Q: What is the starting design, and how does it sit on its target?

A: It is a nanobody against the UPF0235 protein BHK69_03685 from Alphaproteobacteria. All structures and binding effects here are model predictions, and experiments might show otherwise.

Target: MPAWRESPDGLLLSVRLTPRGGRDGLDGVETLADGREVLKVRVRASPSDGEANAALVALLAKLLGLPRSRVTLVAGASARSKTVLLEGDSATLLARLAAFLAAG

Starting nanobody: EVQLVESGGGLVQPGGSLRLSCAASGYTSSIYFMGWYRQAPGKGREFVAAIISDGRTVYADSVKGRFTISRDNSKNTVYLQMNSLRAEDTAVYYCAALLRGSFRPDYWGQGTQVTVSS

Predicted complex (target, then binder):
């Protein structure tokens, strides 16, 4: 499964979520054994998947200037590895996300 | 490996124009987009514009209508035409190449200073 891909509705992202991380934020990228990258995200929210999932959606929406309704957890609700849909122009969303990861 | 070589920065008056160039060499077939980011003092790196391998162009809202990104396919060179420059455009401009499957640009140029001042 690719780290990200374009879809008709927007950008699909592979995310690894760490709850109880002391702060909400992007934690960089991780390179998997097959060479693809995943986006590491930490949130302060409780280890409960429902609370951590909501915090993930809120964080990505805030960082990318999207309403929360345009950020959808489409797979992995009870797993650390998740797939998130960001609705909008995929190339724009990817370029903005990359700026946060490059500059810190 | 990809190497990016930038040129075209400088000092210009408000309302003026500059054209930045970024020549890419090496194994360029994996590049998903090439583009420009900028960093003003005390701020994080900000996306400016990109051109996708399929020819689509993407712009930050703050530069739409003033900046134009283009590509010379024969030279693997990307250009940023910057018109109607403002003091707020003062920054170091970085060329960047993002590979397919990456979340962040794998390759960066050295950066070129653009200063908009009277």
């Amino acid at each position: 499964m690719p780290a990200w891909r374009e879809s008709p509705d927007g950008l699909l992202l592979s995310v690894r979520l760490t709850p109880r991380g002391g702060r909400d934020g992007l934690d960089g990228v991780e390179t998997l054994a097959d060479g693809r990258e995943v986006l590491k995200v930490r949130v302060r929210a409780s280890p409960s998947d429902g609370e951590a999932n909501a915090a993930l959606v809120a964080l990505l929406a805030k960082l990318l200037g999207l309403p929360r309704s345009r950020v959808t957890l489409v797979a992995g609700a009870s797993a650390r590895s998740k797939t998130v849909l960001l609705e909008g122009d995929s190339a724009t969303l990817l370029a903005r996300l990359a700026a946060f990861l490059a500059a810190g | 490996e990809v190497q990016l070589v930038e040129s075209g920065g400088g000092l210009v008056q408000p309302g003026g124009s500059l054209r930045l160039s970024c020549a890419a060499s090496g194994y360029t077939s994996s590049i998903y987009f090439m583009g420009w980011y900028r960093q003003a003092p005390g701020k994080g790196r900000e996306f400016v514009a990109a051109i996708i391998s399929d020819g689509r162009t993407v712009y930050a809202d703050s530069v739409k209508g003033r900046f134009t990104i283009s590509r010379d396919n024969s030279k693997n060179t990307v250009y940023l035409q910057m018109n109607s420059l403002r003091a707020e455009d003062t920054a170091v401009y970085y060329c960047a190449a993002l590979l397919r499957g990456s979340f962040r640009p794998d390759y960066w140029g050295q950066g070129t200073q653009v200063t908009v001042s009277s």

Numbering is sequential along each chain, not by an antibody scheme. The binder's CDR3 places Phe103 among the target's strands and helix, while Tyr32 in CDR1 and Arg56 in CDR2 meet target Glu6. CDR2 and framework side chains lie along the helix, which includes target Ala91 through Ala102. This design is the first baseline.

Q: Would Tyr32→Val + Phe103→Ser be a step backward for this binder?

A: Yes, predicted binding worsens greatly, and no reliable pose emerges. In the baseline, Tyr32 rests on target Trp4 and Leu94 and hydrogen-bonds to Glu6, while Phe103 nestles among target Trp4, Val29, Leu39, Leu97 and Leu101. Losing both rings probably leaves these nonpolar surfaces uncovered, though the blame cannot be divided.

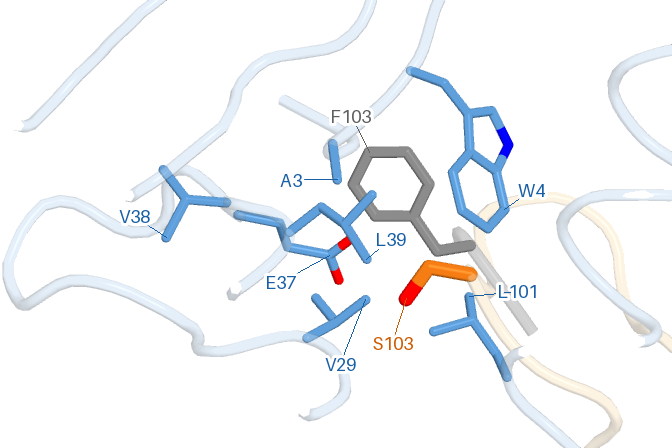
Phe103→Ser, with the old side chain gray, the new one orange and target residues, including Trp4, Val29 and Leu39, blue. The close-ups each come from a single predicted structure, whose polar contacts are dashed; a bond that most other predictions lack is treated as absent in the text.

Q: How is binding affected by Leu99→Tyr + Phe103→Tyr?

A: Negatively, in the prediction, and the pose is uncertain. Leu99 in CDR3 only grazes target Trp4 in the baseline. Tyrosine at 103 keeps the ring but may push a hydroxyl into greasy surroundings, although either mutation could be responsible.

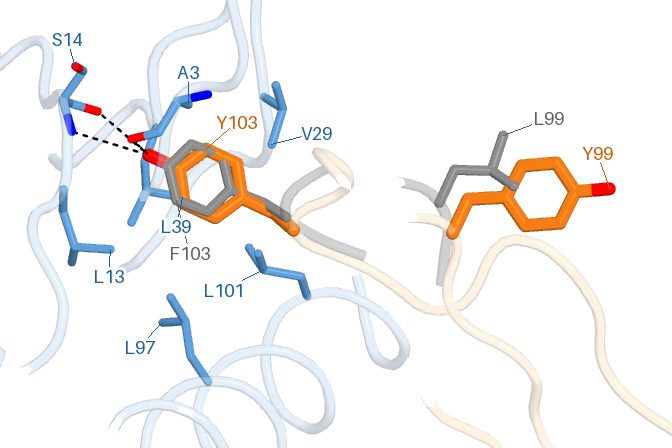
Phe103→Tyr and Leu99→Tyr, with target Leu13, Val29, Leu39 and Leu97.

Q: Does Val58→Leu + Leu98→Pro + Phe103→Pro strengthen binding?

A: No, predicted binding gets much weaker, with no dependable pose. In the baseline, Val58 in CDR2 touches target Ala91 and Thr92, and Leu98 in CDR3 touches target Leu94. Two new prolines could distort CDR3 while also removing the Phe103 ring.

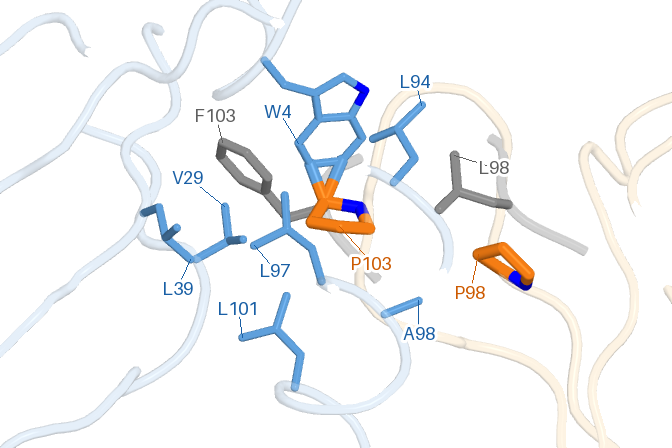
Phe103→Pro and Leu98→Pro, with target Trp4, Leu39, Leu94 and Leu97.

Q: Would Arg104→Gly set the binder back?

A: Yes, a long way in the prediction, and the placement becomes unreliable. Arg104's contact with target Val29 hardly explains so large a loss. Glycine may leave CDR3 too flexible to hold neighboring Phe103 in place.

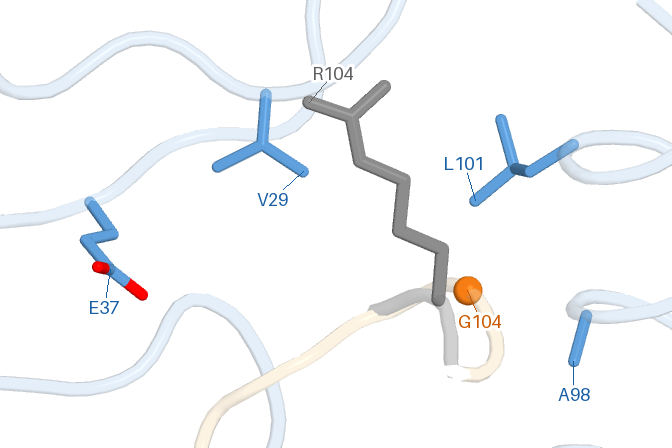
Arg104→Gly, with target Val29, Glu37 and Leu101.

Q: What effect does Pro105→Ser have on binding?

A: A positive one, as modelled, and this design becomes the baseline. Serine gives up proline's packing on target Ala98 and only brushes Ala102. Elsewhere in CDR3, however, Leu98 reaches target Trp4, Gly101 forms a backbone hydrogen bond with target Ala3, and Ser102 hydrogen-bonds to target Glu37. The benefit seems to come from the loop resettling.

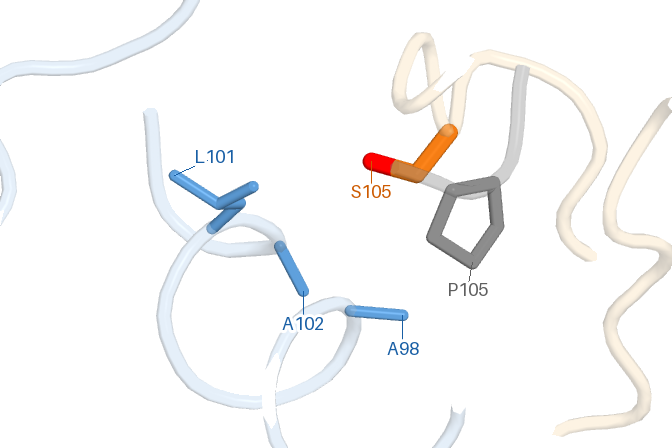
Pro105→Ser, with target Ala98, Leu101 and Ala102.

Q: Does Val58→Pro + Ser102→Arg make binding stronger?

A: No, predicted binding gets weaker. Proline keeps the contact with target Thr92, and arginine forms a salt bridge with target Glu37, but position 102 loses its backbone hydrogen bond to target Trp4. Gly101's bond to target Ala3 and Tyr32's packing on target Glu6 also go. These losses may outweigh the new charge pair.

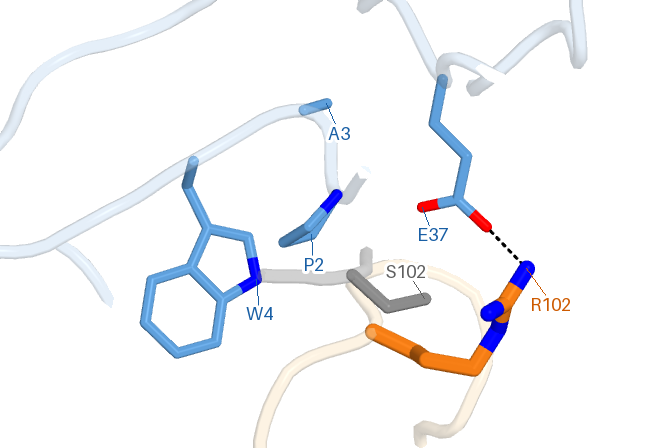
Ser102→Arg, with target Ala3, Trp4 and Glu37.

Q: Would Leu98→Glu be a step backward?

A: Yes, predicted binding worsens sharply. Leucine lies against target Trp4 and Leu94, whereas glutamate leaves both and scarcely reaches target Ala98. A carboxylate probably suits this nonpolar patch poorly, since it must shed water with no positive partner to compensate.

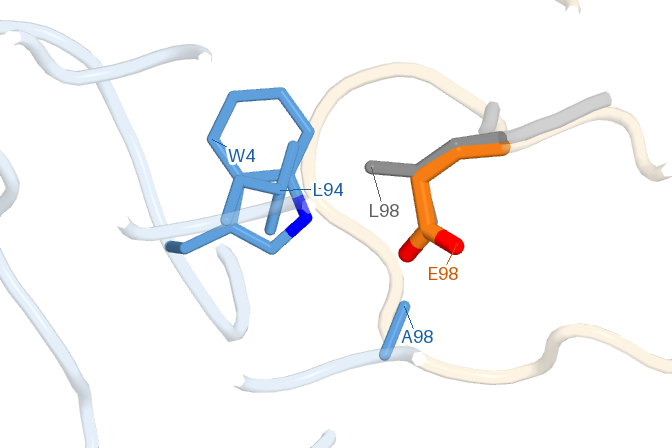
Leu98→Glu, with target Trp4, Leu94 and Ala98.

Q: How does binding respond to Ile52→Val + Ser102→Arg?

A: Positively, in the prediction, so both mutations enter the baseline. The shorter valine in CDR2 nearly loses contact with target Ala91. Arg102 replaces serine's hydrogen bond to target Glu37 with packing and a salt bridge, this time keeping the backbone bond to target Trp4. That is a plausible source of the gain, though valine's share is unknown.

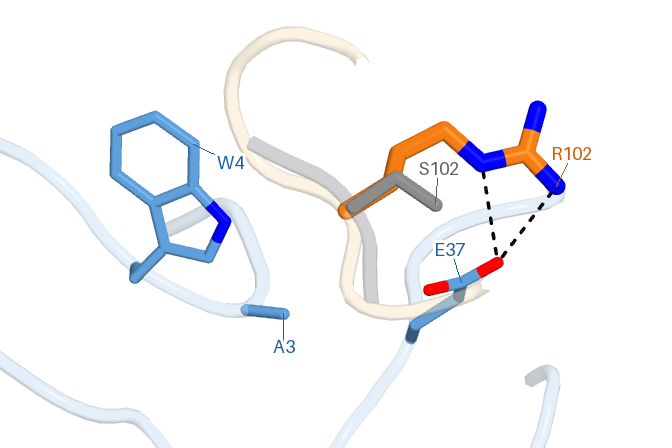
Ser102→Arg, with target Ala3, Trp4 and Glu37.

Q: Does Tyr32→Asp + Arg104→Tyr tighten binding?

A: No, predicted binding is far weaker, and the pose cannot be trusted. Aspartate would replace a ring with a negative charge near target Glu6. The design also removes Arg104, which in this baseline lies against the acidic target Glu37. Either change could hurt.

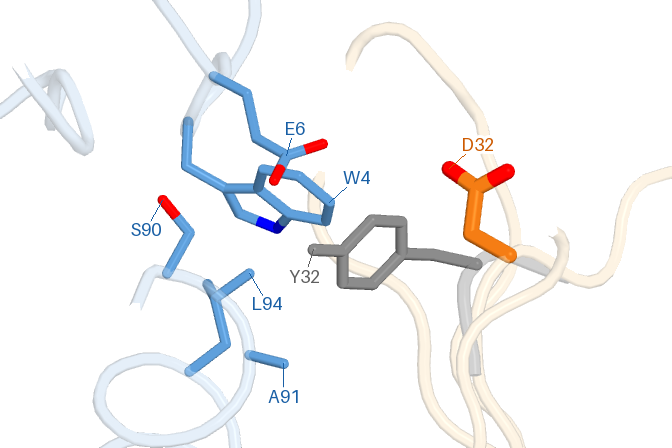
Tyr32→Asp, with the variant laid onto the earlier design's pose, beside target Trp4, Glu6 and Leu94.

Q: Would Tyr32→Trp be a move in the wrong direction?

A: Yes, predicted binding worsens. Tryptophan still covers target Trp4, Glu6 and Leu94 and adds Ala91, but the hydrogen bond to Glu6 disappears, and the binder's Phe33 loses contact with target Leu94. Tyrosine's size and hydroxyl seem to matter more than extra surface.

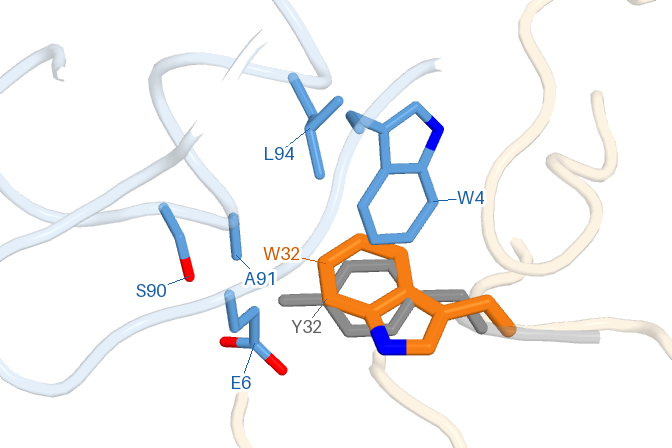
Tyr32→Trp, with target Trp4, Glu6, Ala91 and Leu94.

Q: How is binding affected by Val58→Ser + Leu99→Met + Arg100→His?

A: Negatively, as modelled. Ser58 gains hydrogen bonds to target Asp89 and Thr92 but loses the packing on Ala91. CDR3 positions 99 and 100 only skim target Trp4, before and after. Exposed hydrogen bonds compete with water and may not repay lost packing, but the cause is not isolated.

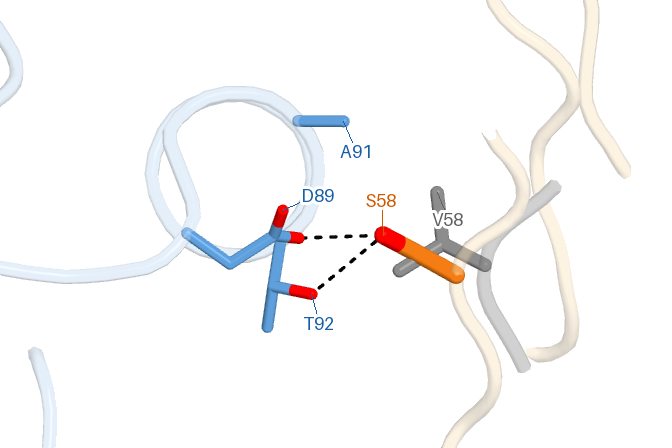
Val58→Ser, with target Asp89, Ala91 and Thr92.

Q: Does Leu98→Glu + Arg102→Ser strengthen binding?

A: No, predicted binding weakens greatly. Glu98 touches target Leu94 but loses Trp4, Ser102 trades the salt bridge with target Glu37 for a hydrogen bond, and the binder's Val58 slips off target Thr92. The earlier result for Leu98→Glu alone suggests that glutamate accounts for much of this.

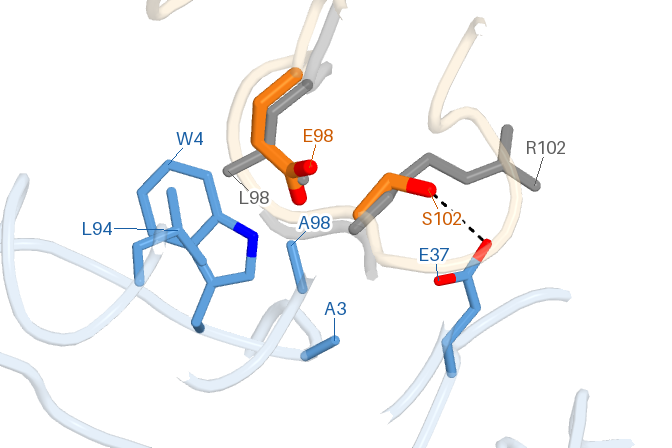
Arg102→Ser and Leu98→Glu, with target Trp4, Glu37 and Leu94.

Q: Would Tyr32→Arg + Phe103→Leu cost this binder ground?

A: Yes, a great deal in the prediction, with no convincing pose. Arginine could in principle pair with target Glu6, and leucine is still hydrophobic, but neither has the aromatic ring that the baseline sets against target Trp4. Charge and greasiness may be no substitute for shape.

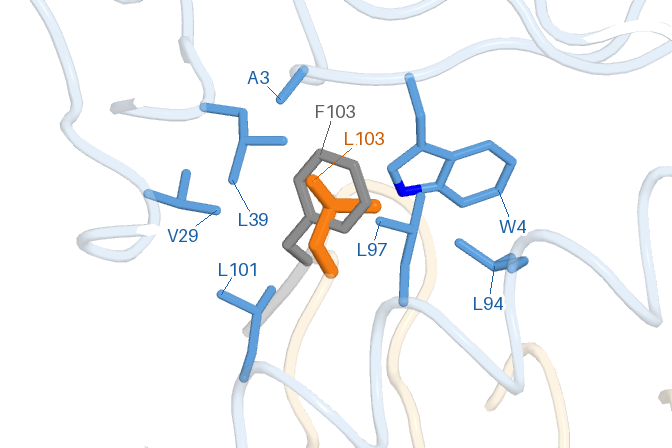
Phe103→Leu, with target Trp4, Val29, Leu39 and Leu101.

Q: What do Val58→Pro + Leu99→Pro + Ser105→Pro do to binding?

A: They improve it in the prediction, and all three join the baseline. Pro58 keeps the contacts with target Ala91 and Thr92, Pro99 still only grazes target Trp4, and the restored Pro105 sits on target Ala98. The framework's Phe47 now touches target Arg96, its Asp61 forms a salt bridge with that arginine, and Phe103 gains packing on target Glu37.

In exchange, Phe33, Leu98 and Gly101 lose their respective contacts with target Leu94, Trp4 and Ala3. Stiffer loops may favor this seating, but no single proline can be credited, and those at 58 and 105 fare differently in earlier designs.

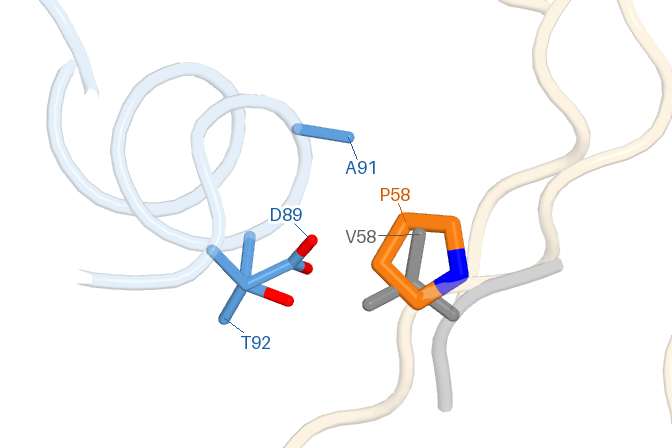
Val58→Pro, with target Asp89, Ala91 and Thr92.

Q: Does Tyr32→His + Arg56→Ser + Pro58→Asn make for stronger binding?

A: No, predicted binding is much weaker, and the pose is unresolved. The design removes both the tyrosine that hydrogen-bonds to target Glu6 and the arginine that forms a salt bridge with it. It also puts a polar group where proline meets target Ala91 and Thr92. Any of these could contribute.

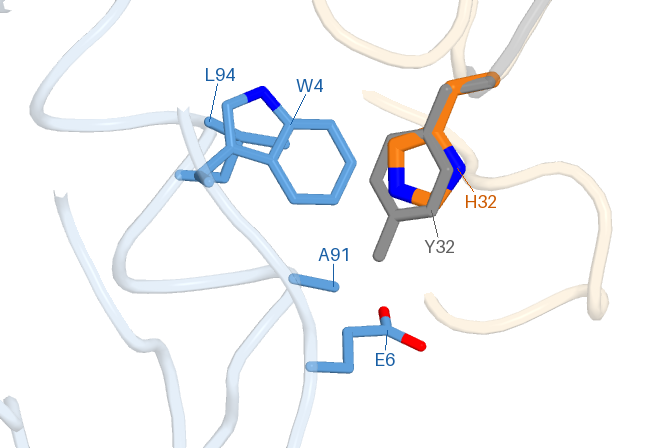
Tyr32→His, with target Trp4, Glu6, Ala91 and Leu94.

Q: Would Gly101→Trp be a step backward?

A: No, more like standing still in the prediction, so the baseline keeps glycine. Glycine lightly touches target Ala3, Trp4 and Glu37, while tryptophan lies against target Pro2 and Trp4. This spot near the target's N-terminus seems to accept bulk without rewarding it.

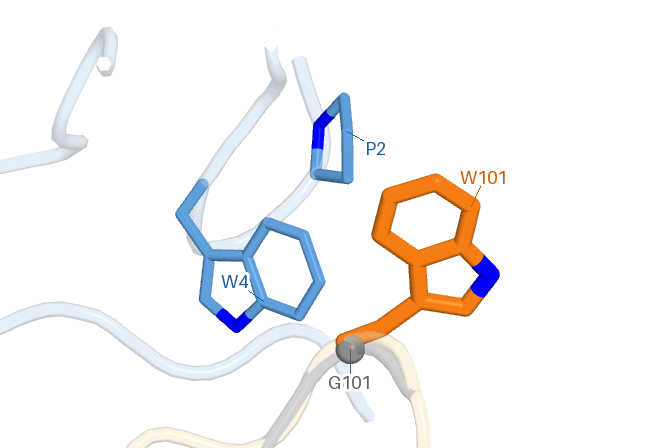
Gly101→Trp, with target Pro2 and Trp4.

Q: How is binding affected by Tyr32→Arg + Phe103→Ile?

A: Very negatively, as modelled, and no pose is credible. Tyr32's ring and hydroxyl again leave target Trp4 and Glu6, and branched isoleucine may fill the space between target Val29, Leu39 and Leu101 poorly. Because Arg32 also accompanies the Leu103 design, neither result tests position 103 alone.

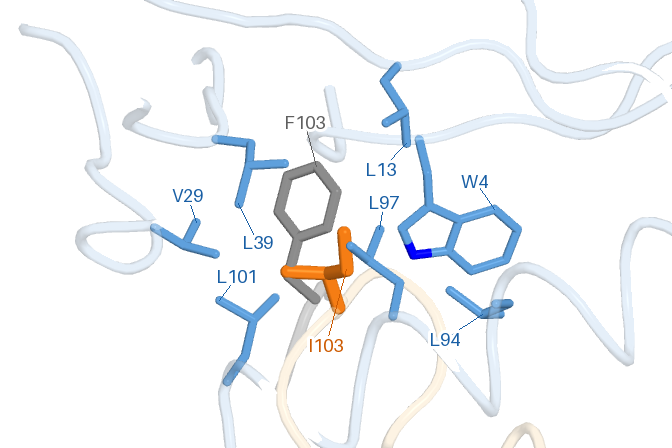
Phe103→Ile, with target Trp4, Val29, Leu39 and Leu101.

Q: Does Tyr32→Trp + Phe103→Met + Pro105→Ala strengthen binding?

A: No, predicted binding falls steeply. Trp32 loses touch with target Glu6. Met103 stays in the pocket but loses target Val38, Leu97 and Glu37, backbone hydrogen bond included. Ala105 makes no lasting contact, and Arg102's salt bridge to target Glu37 breaks. CDR3 appears to loosen along the strand, although the three mutations cannot be separated.

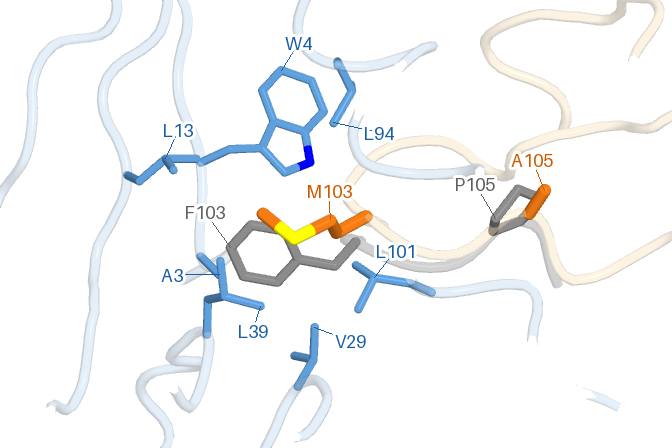
Phe103→Met and Pro105→Ala, with target Trp4, Val29, Leu39 and Leu101.

Q: Which design comes out best?

A: The baseline carrying Ile52→Val + Val58→Pro + Leu99→Pro + Ser102→Arg, with position 105 back to its original proline. Its predicted binding is far better than the starting design's, and its interface is modelled with confidence.

Final nanobody: EVQLVESGGGLVQPGGSLRLSCAASGYTSSIYFMGWYRQAPGKGREFVAAIVSDGRTPYADSVKGRFTISRDNSKNTVYLQMNSLRAEDTAVYYCAALPRGRFRPDYWGQGTQVTVSS

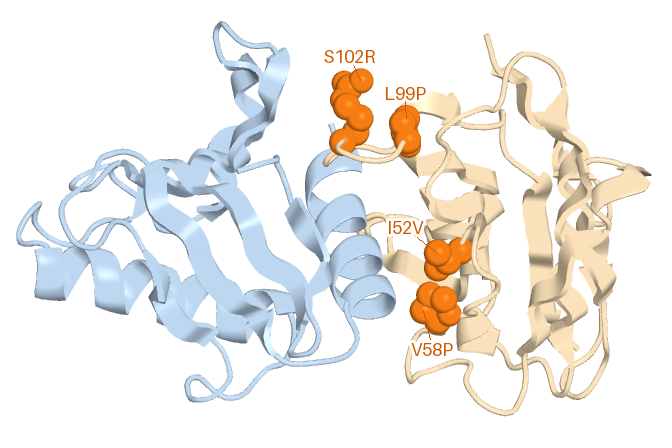
The whole final complex, with the target pale blue, the binder pale orange and side chains that differ from the start as orange spheres.

Q: What does this target want from a binder?

A: The predictions favor nonpolar packing around target Trp4, flanked by partners for its glutamates. That means tyrosine at binder position 32 to cover Trp4 and hydrogen-bond to Glu6, leucine at 98 against target Leu94, and phenylalanine at 103 in the hydrophobic pocket. Every design replacing Phe103 fares worse, though always with other mutations present.

The favored design also pairs Arg56 with target Glu6, Arg102 with target Glu37 and Asp61 with target Arg96, keeps Arg104, and sets a compact nonpolar residue at 58 against the helix. Position 101 tolerates bulk, while proline's value at 58 and 105 appears to depend on the other mutations. The predictions argue against an acid at 98, glycine at 104, a larger ring at 32, and giving up the aromatic side chains at 32 and 103 together.